Biochemist: Which surface does this nanobody cover? The target is the bacterial sulfurtransferase complex subunit TusB.

Target sequence: MAVLNPNIAGGEVQKKIAVLVRERQSEALRMSLGLILVDDLVDVYVLDRKLQAAGETALHLETLKEMDVQVRTNCRENEGMEYLPADAIALSLPRYDHILAY

Starting nanobody: QVQLQESGGGLVQAGGSLRLSCAASGRIDSVSNMGWYRQAPGKEREFVATILLEGFTLYADSVKGRFTISRDNAKNTVYLQMNSLKPEDTAVYYCAAVPAQDVDSEDPDDEAIYWGQGTQVTVSS

Here is the predicted structure of the unmutated complex.
Amino acid sequence: MAVLNPNIAGGEVQKKIAVLVRERQSEALRMSLGLILVDDLVDVYVLDRKLQAAGETALHLETLKEMDVQVRTNCRENEGMEYLPADAIALSLPRYDHILAY
Amino acid sequence: QVQLQESGGGLVQAGGSLRLSCAASGRIDSVSNMGWYRQAPGKEREFVATILLEGFTLYADSVKGRFTISRDNAKNTVYLQMNSLKPEDTAVYYCAAVPAQDVDSEDPDDEAIYWGQGTQVTVSS
């Protein structure tokens, strides 16, 4: 909530977006940053595998964390992320306006 | 309201296959994702698989690579193809549908999940 932008002006509505990160990890994180820059609310889910946090991917992940973006994972090997089991993630997904799967 | 009807359960030998079906009826336009849960005697209900309208799938680790969830939107039916079955897959399998409701609630436990009646799968060794 603290990182959300509640400002709705002139009929604009913030979109709540889930970005699912599985295969195309760098592209997914870059998209997440882009969505934040246009004032959408973004939650990031790193699914089923360890994030290969090197180079560009590591930079994007650190930037997302500095912006207080929620980054969650069903893969316990992803240190520094909130762990959620697969069923909790599945139950959360319907709450988003859009889901972008990478 | 959404009504869910499972079918396809039965007895099968270890290593065998079964295909479960779940047909949805009623206010199906209010459903976001559908999936499967299972419950063995004396154990808690556990997640098996889910599929979104867009076709994205998510599986429990215990079934990944052996089970496949799919959806026929024209028939409002979800399938669970279960291959390489093991005795530990023995359970009552429940179809579940999660509504596409706006979740302004601060308590996600307020979500209503629609459940089917369940279908028994028994895997003999």
């Amino acid at each position: 909530m603290a990182v959300l932008n509640p400002n709705i002006a002139g009929g604009e509505v913030q979109k709540k977006i889930a970005v699912l990160v599985r295969e195309r990890q760098s592209e997914a994180l870059r998209m997440s940053l882009g969505l934040i820059l246009v004032d959408d609310l973004v939650d990031v889910y790193v699914l089923d595998r360890k994030l290969q946090a090197a180079g560009e991917t590591a930079l994007h992940l650190e930037t997302l964390k500095e912006m207080d973006v929620q980054v969650r994972t069903n893969c316990r090997e992803n240190e520094g992320m909130e762990y959620l089991p697969a069923d909790a993630i599945a139950l959360s997904l319907p709450r988003y306006d859009h889901i972008l799967a990478y | 309201q959404v009504q869910l009807q499972e079918s396809g359960g039965g007895l099968v030998q270890a290593g065998g296959s079964l295909r479960l079906s779940c047909a949805a009826s009623g206010r199906i336009d209010s459903v976001s994702n559908m999936g499967w849960y299972r419950q063995a005697p004396g154990k808690e209900r556990e997640f098996v698989a889910t599929i979104l309208l867009e076709g994205f799938t998510l599986y429990a680790d215990s079934v990944k690579g052996r089970f496949t969830i799919s959806r026929d939107n024209a028939k409002n039916t979800v399938y669970l193809q279960m291959n390489s079955l093991k005795p530990e897959d023995t359970a009552v399998y429940y179809c579940a549908a999660v509504p596409a409701q706006d979740v302004d609630s601060e308590d996600p436990d307020d979500e209503a999940i629609y459940w089917g009646q369940g279908t028994q799968v028994t895997v003999s060794s």

Structural biologist: It covers a largely nonpolar helical stretch, Ala86 to Pro94, and the neighbouring strands and loops. The nanobody's CDR2 lies against the strands, while CDR1, CDR3 and framework Phe47 meet the helical part. Numbering is sequential along each chain. All structures and binding changes here are computed predictions, not measurements.

Biochemist: Take the best design so far as the template. Does binding drop with V98I+P108S?

Structural biologist: No, it is predicted to climb, and this mutant becomes the template. In CDR3, Ile98 rests against target Pro94 as valine does, while position 108 has no lasting contact either way. A larger side chain or a freer loop may help, but the contacts don't explain the gain.

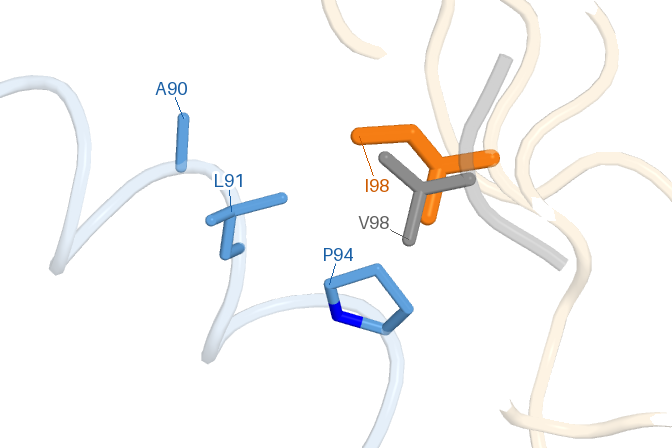
V98I beside target Ala90, Leu91 and Pro94, with the old side chain gray, the new one orange and target residues blue. Only one of the repeated predictions is pictured each time, with dashes for its possible hydrogen bonds; only those that persist from model to model count as bonds in the text.

Biochemist: Say whether S32D+N33L raises binding.

Structural biologist: It doesn't; it lowers predicted binding. In CDR1, Asp32 loses serine's contact with target Pro94. Leu33 reaches that proline but gives up asparagine's hydrogen bond to the target's Ala90 backbone. Either replacement could be responsible.

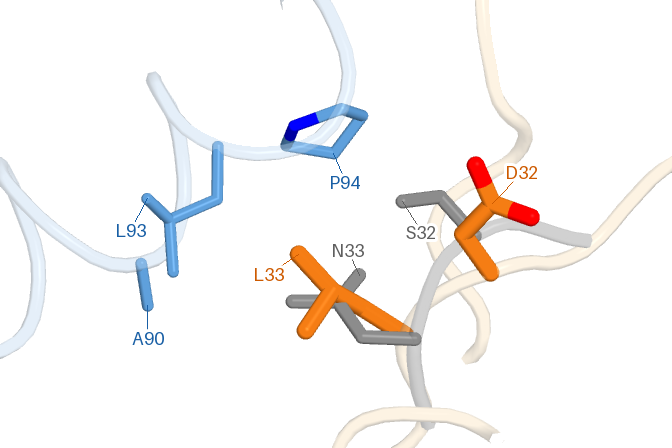
S32D+N33L with target Ala90, Leu93 and Pro94.

Biochemist: Is S32D+Q101E a favourable change?

Structural biologist: No, it is modelled as unfavourable. Position 32 again leaves target Pro94. In the template, Gln101 of CDR3 lies against target Pro94 and Arg95, bonding backbone to backbone with the proline and hydrogen-bonding to the arginine. Glu101 holds none of this steadily.

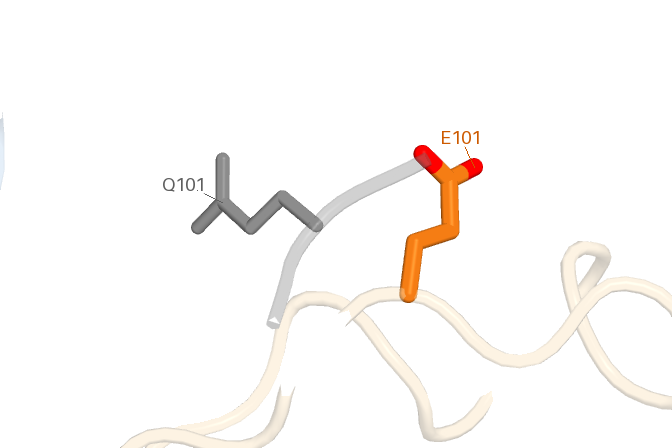
Q101E, with the old binder laid onto the new pose and no target residue near enough to draw.

Biochemist: With L53W+Q101E, is binding tightened or loosened?

Structural biologist: Loosened, by the look of the prediction. Neither leucine nor tryptophan at CDR2 position 53 engages the target. Glu101 keeps the backbone bond and still touches target Arg95, but loses the hydrogen bond to it and the packing on Pro94. An opposite charge near arginine apparently doesn't guarantee a gain.

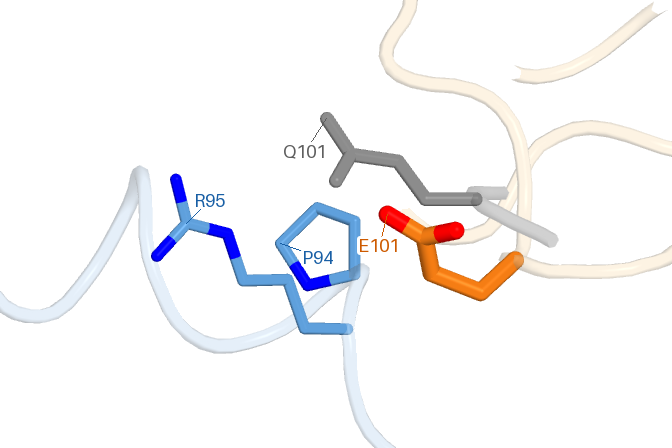
Q101E with target Pro94 and Arg95.

Biochemist: Would ordering N33S+L52D give me a better binder?

Structural biologist: No, the prediction is a far worse one. The template's Leu52, in CDR2, sits against target Leu93 and Ile99, and its Asn33 bonds to the target's Ala90 backbone. The mutant cannot be placed reliably. Burying a charge on that hydrophobic patch is a plausible cause, though Ser33 may contribute.

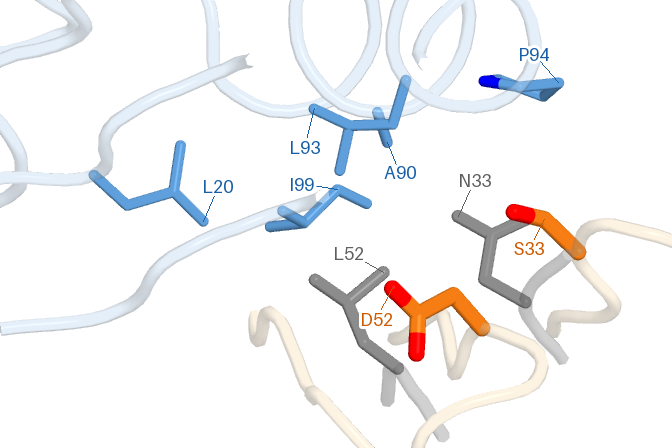
N33S+L52D with target Leu20, Ala90, Leu93, Pro94 and Ile99.

Biochemist: Judge L52E+E54Y: does binding drop?

Structural biologist: Yes, predicted binding drops sharply, and no dependable arrangement emerges. The template's Glu54 only grazes target Ile99, so I suspect position 52, where an acid again replaces the leucine that covers target Leu93 and Ile99.

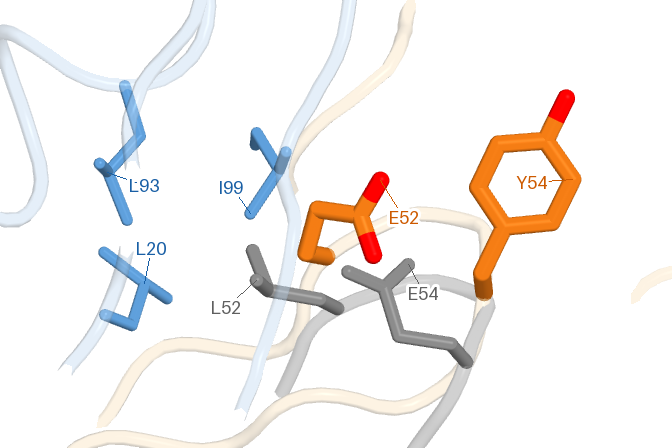
L52E+E54Y with target Leu20, Leu93 and Ile99.

Biochemist: Does T50I+L58V raise binding?

Structural biologist: It doesn't; computed binding falls a long way. In the template's CDR2, Thr50 meets target Ala90, and Leu58 meets target Ala86 and Ile89. Isoleucine might crowd the helix and valine might fall short of it, but the mutant's placement is too uncertain to tell.

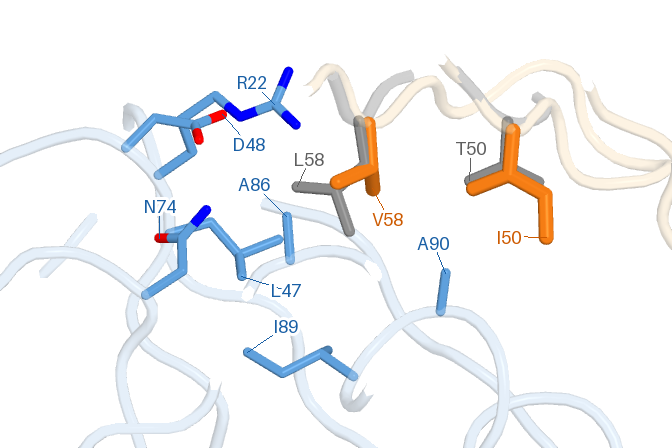
T50I+L58V with target residues including Ala86, Ile89 and Ala90.

Biochemist: Could you say whether I98D+Q101W is favourable?

Structural biologist: Unfavourable, as predicted here. Asp98 still touches target Pro94, but Trp101 leaves Pro94 and Arg95 for target Asp97 and His98. The nanobody's Ser32, Asn33 and Thr50 also lose contacts with the helical stretch, suggesting that the disturbance spreads beyond CDR3.

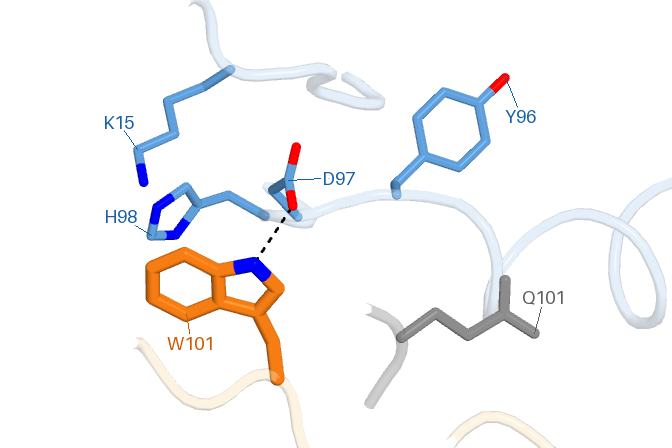
Q101W with target Lys15, Tyr96, Asp97 and His98, the old binder laid onto the new pose.

Biochemist: Does E54Q+V103Y tighten or loosen binding?

Structural biologist: It tightens it in the model, and both replacements join the template. Gln54 skims target Ile99, as glutamate does. In CDR3, Val103 has no settled contact, whereas Tyr103 lies against target Lys16, Leu41, Arg95 and Tyr96, hydrogen-bonds to Asp43 and pairs backbones with Arg95. A ring with a polar tip suits such a mixed surface and may explain the gain, although the replacements aren't separated.

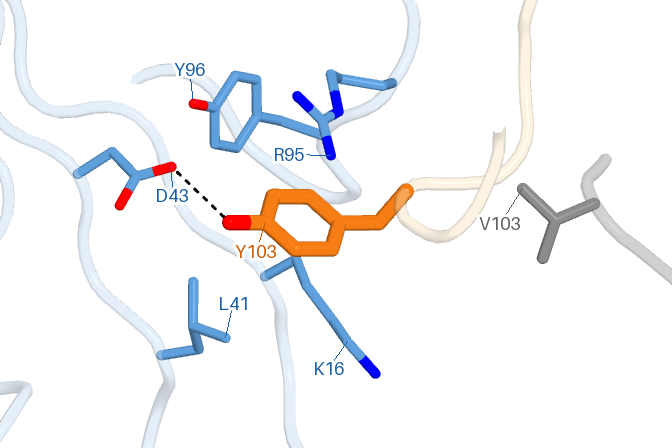
V103Y with target Lys16, Leu41, Asp43, Arg95 and Tyr96, the old binder laid onto the new pose.

Biochemist: Would F56E+S105Q be a better binder than I have now?

Structural biologist: No, it is expected to be much worse. The template's Phe56, in CDR2, nestles among target Leu20, Arg22, Leu47 and Ala101, while its Ser105 merely brushes target Arg95. The mutant has no trustworthy pose, probably because glutamate cannot cover that mostly nonpolar patch as a ring does.

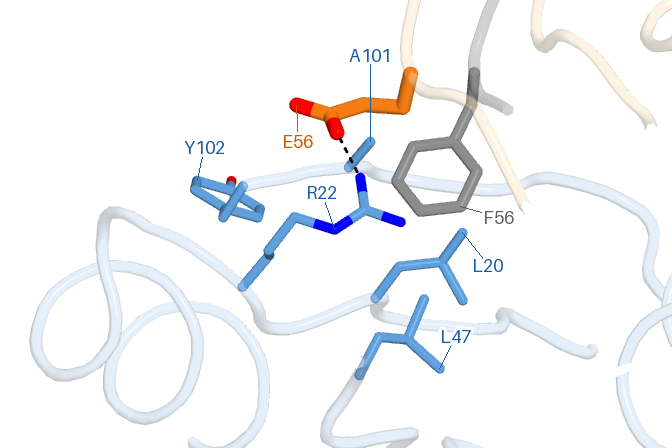
F56E with target Leu20, Arg22, Leu47, Ala101 and Tyr102.

Biochemist: Judge F56D+T57G: does binding fall?

Structural biologist: Yes, steeply in the prediction, again without a credible pose. An acid once more replaces the ring. Thr57 bonds to target Arg22 through its backbone, which glycine could also do, though it may loosen the loop. Losing Phe56 is the likelier cause.

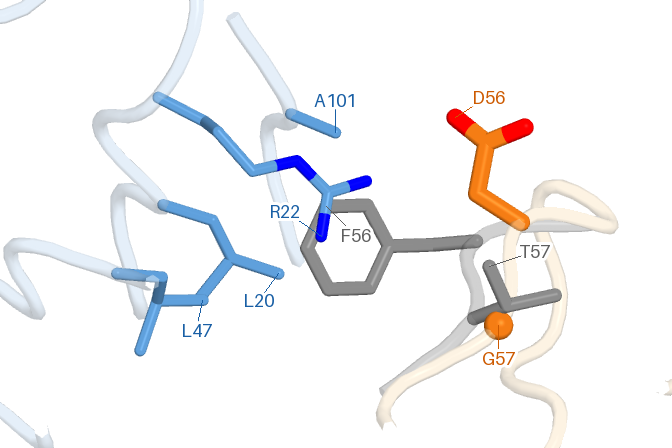
F56D+T57G laid onto the earlier design's pose, with target Leu20, Arg22, Leu47 and Ala101.

Biochemist: Say whether N33L+D109L raises binding.

Structural biologist: It does in the model, and this mutant is the new template. Leu33 trades the bond to target Ala90 for packing on Pro94. In CDR3, Asp109 has no stable partner, but Leu109 reaches target Leu91 and Arg95, and the backbones of nanobody Ser105 and Asp107 gain hydrogen bonds to that arginine. Leu33 is thus acceptable here, which points to Asp32 as the trouble in S32D+N33L.

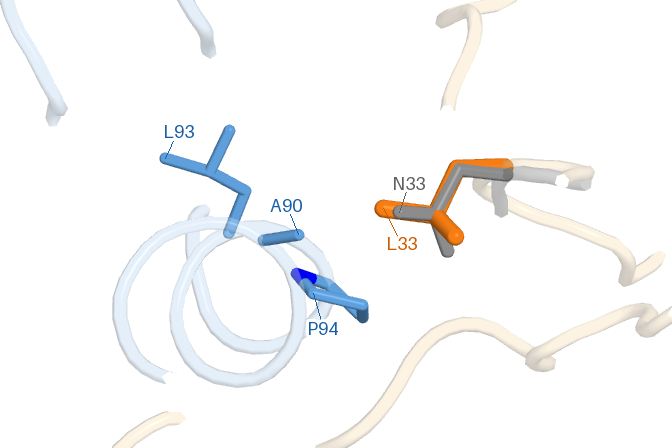
N33L with target Ala90, Leu93 and Pro94.

Biochemist: Is P99T+E111V favourable for binding?

Structural biologist: No, it is computed to be unfavourable. In CDR3, position 99 grazes target Pro94 either way, and Val111 brushes target Leu91, Pro94 and Arg95, where glutamate has no steady contact. Nanobody Ile98 and Ala100 gain contacts, but Leu58 shifts from target Ala86 and Ile89 to Ala90, which nanobody Phe47 leaves. Perhaps the proline's rigidity helps seat the binder.

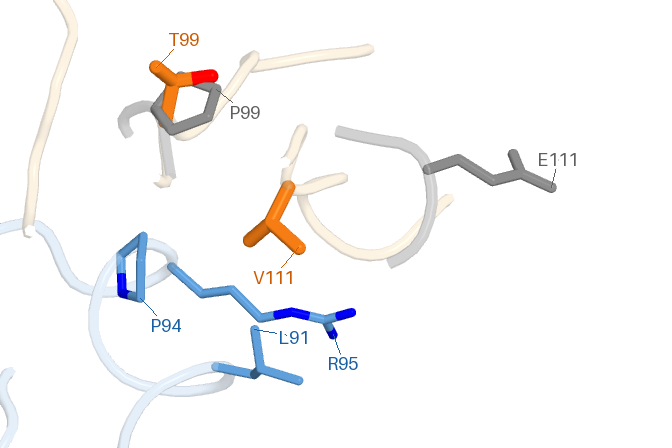
P99T+E111V with target Leu91, Pro94 and Arg95, the old binder laid onto the new pose.

Biochemist: With T57A+Y103S, is binding tightened or loosened?

Structural biologist: Seemingly neither, by the prediction, so the template stays. Ala57 keeps the backbone bond to target Arg22. Of tyrosine's contacts, Ser103 retains only target Lys16, while nanobody Leu109 gains target Pro94. Tyrosine therefore looks dispensable here, possibly because the rest of CDR3 now holds the loop in place.

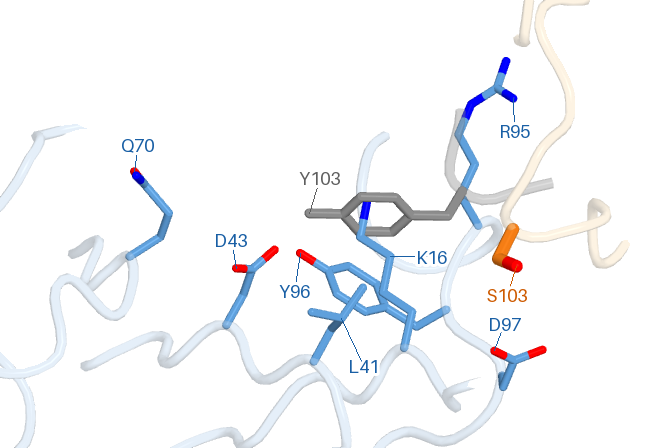
Y103S with target residues including Lys16, Leu41, Asp43, Arg95 and Tyr96.

Biochemist: Would ordering T57A+P99T get me a better binder?

Structural biologist: No, a worse one is predicted. Both positions keep their contacts, but nanobody Ser32 leaves target Pro94, Gln54 loses a hydrogen bond to the target's Ile99 backbone, and Leu58 swaps target Ala86 for Leu47. Since P99T recurs in weaker mutants and T57A also appears in a neutral one, I suspect the lost proline.

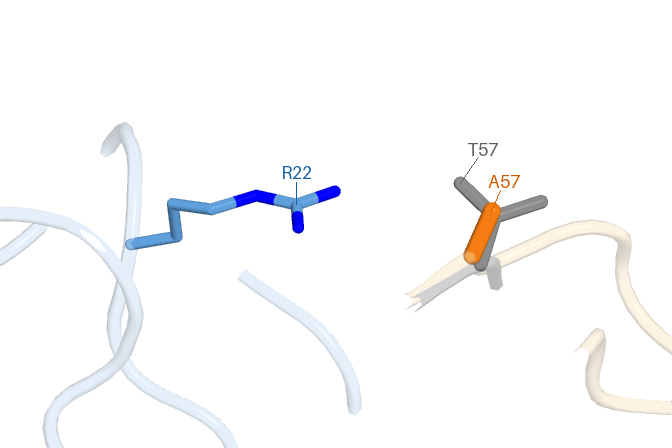
T57A with target Arg22.

Biochemist: Judge L33M+F56I: does binding drop?

Structural biologist: Yes, modelled binding drops. Met33 touches target Ala90 as well as Pro94, but Ile56 keeps only target Leu20 and Ala101, losing Arg22 and Leu47. Nanobody Leu58 also shifts, and Asp102 gains a backbone bond to target Arg95. My inference is that position 56 needs the ring's breadth as well as its hydrophobicity.

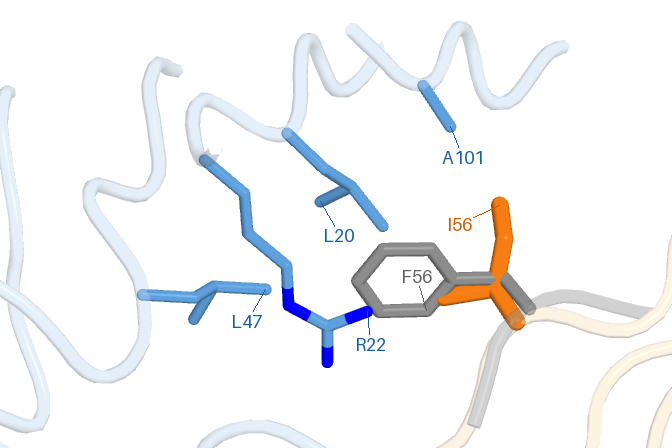
F56I with target Leu20, Arg22, Leu47 and Ala101.

Biochemist: Does Q101E+Y103S raise binding?

Structural biologist: It doesn't; predicted binding is lower. Glu101 lets go of target Pro94 and Arg95, Ser103 keeps none of tyrosine's contacts, and nanobody Ser105 and Asp107 lose their bonds to Arg95. As Y103S is tolerated alongside T57A, Glu101 is the likelier cause.

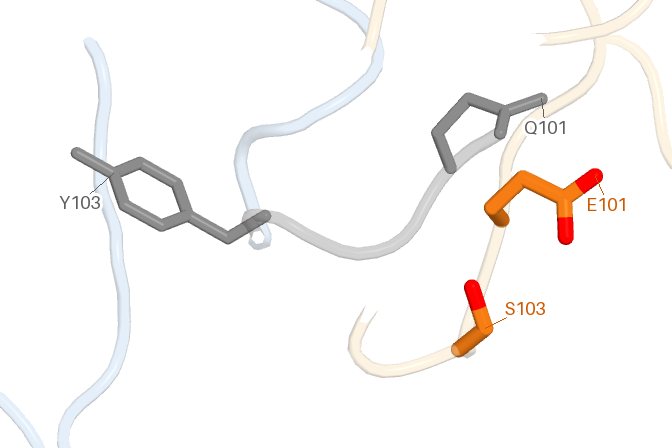
Q101E+Y103S, with the old binder laid onto the new pose and no target residue near enough to draw.

Biochemist: Which design is best overall?

Structural biologist: The template carrying N33L+E54Q+V98I+V103Y+P108S+D109L. It is predicted to bind far better than the start, with moderate confidence in its interface.

Final sequence: QVQLQESGGGLVQAGGSLRLSCAASGRIDSVSLMGWYRQAPGKEREFVATILLQGFTLYADSVKGRFTISRDNAKNTVYLQMNSLKPEDTAVYYCAAIPAQDYDSEDSLDEAIYWGQGTQVTVSS

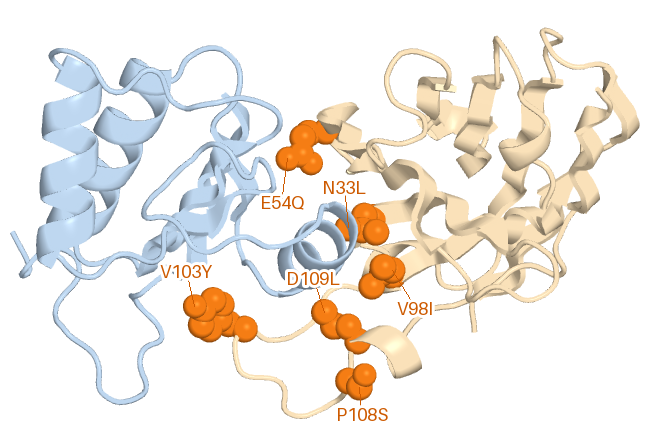
The whole final complex, target pale blue and binder pale orange, with side chains that differ from the start as orange spheres.

Biochemist: What does this target want from a binder?

Structural biologist: The predictions favour a hydrophobic CDR2, with leucine at 52 against target Leu93 and Ile99, an aromatic ring at 56 over target Leu20 and Leu47, and Thr50 and Leu58 fitted to the helix. Around target Pro94, they favour the nanobody's small Ser32, nonpolar Leu33 and Ile98, and neutral Gln101. CDR3 does best with backbone bonds to target Arg95, leucine at 109 and proline kept at 99, while tyrosine at 103 fits but appears replaceable.

They disfavour mutants with acids at 32, 52, 56, 98 or 101, even near an arginine, and those with isoleucine at 56 or tryptophan at 101. Because the replacements come in pairs, each single-position preference remains an inference.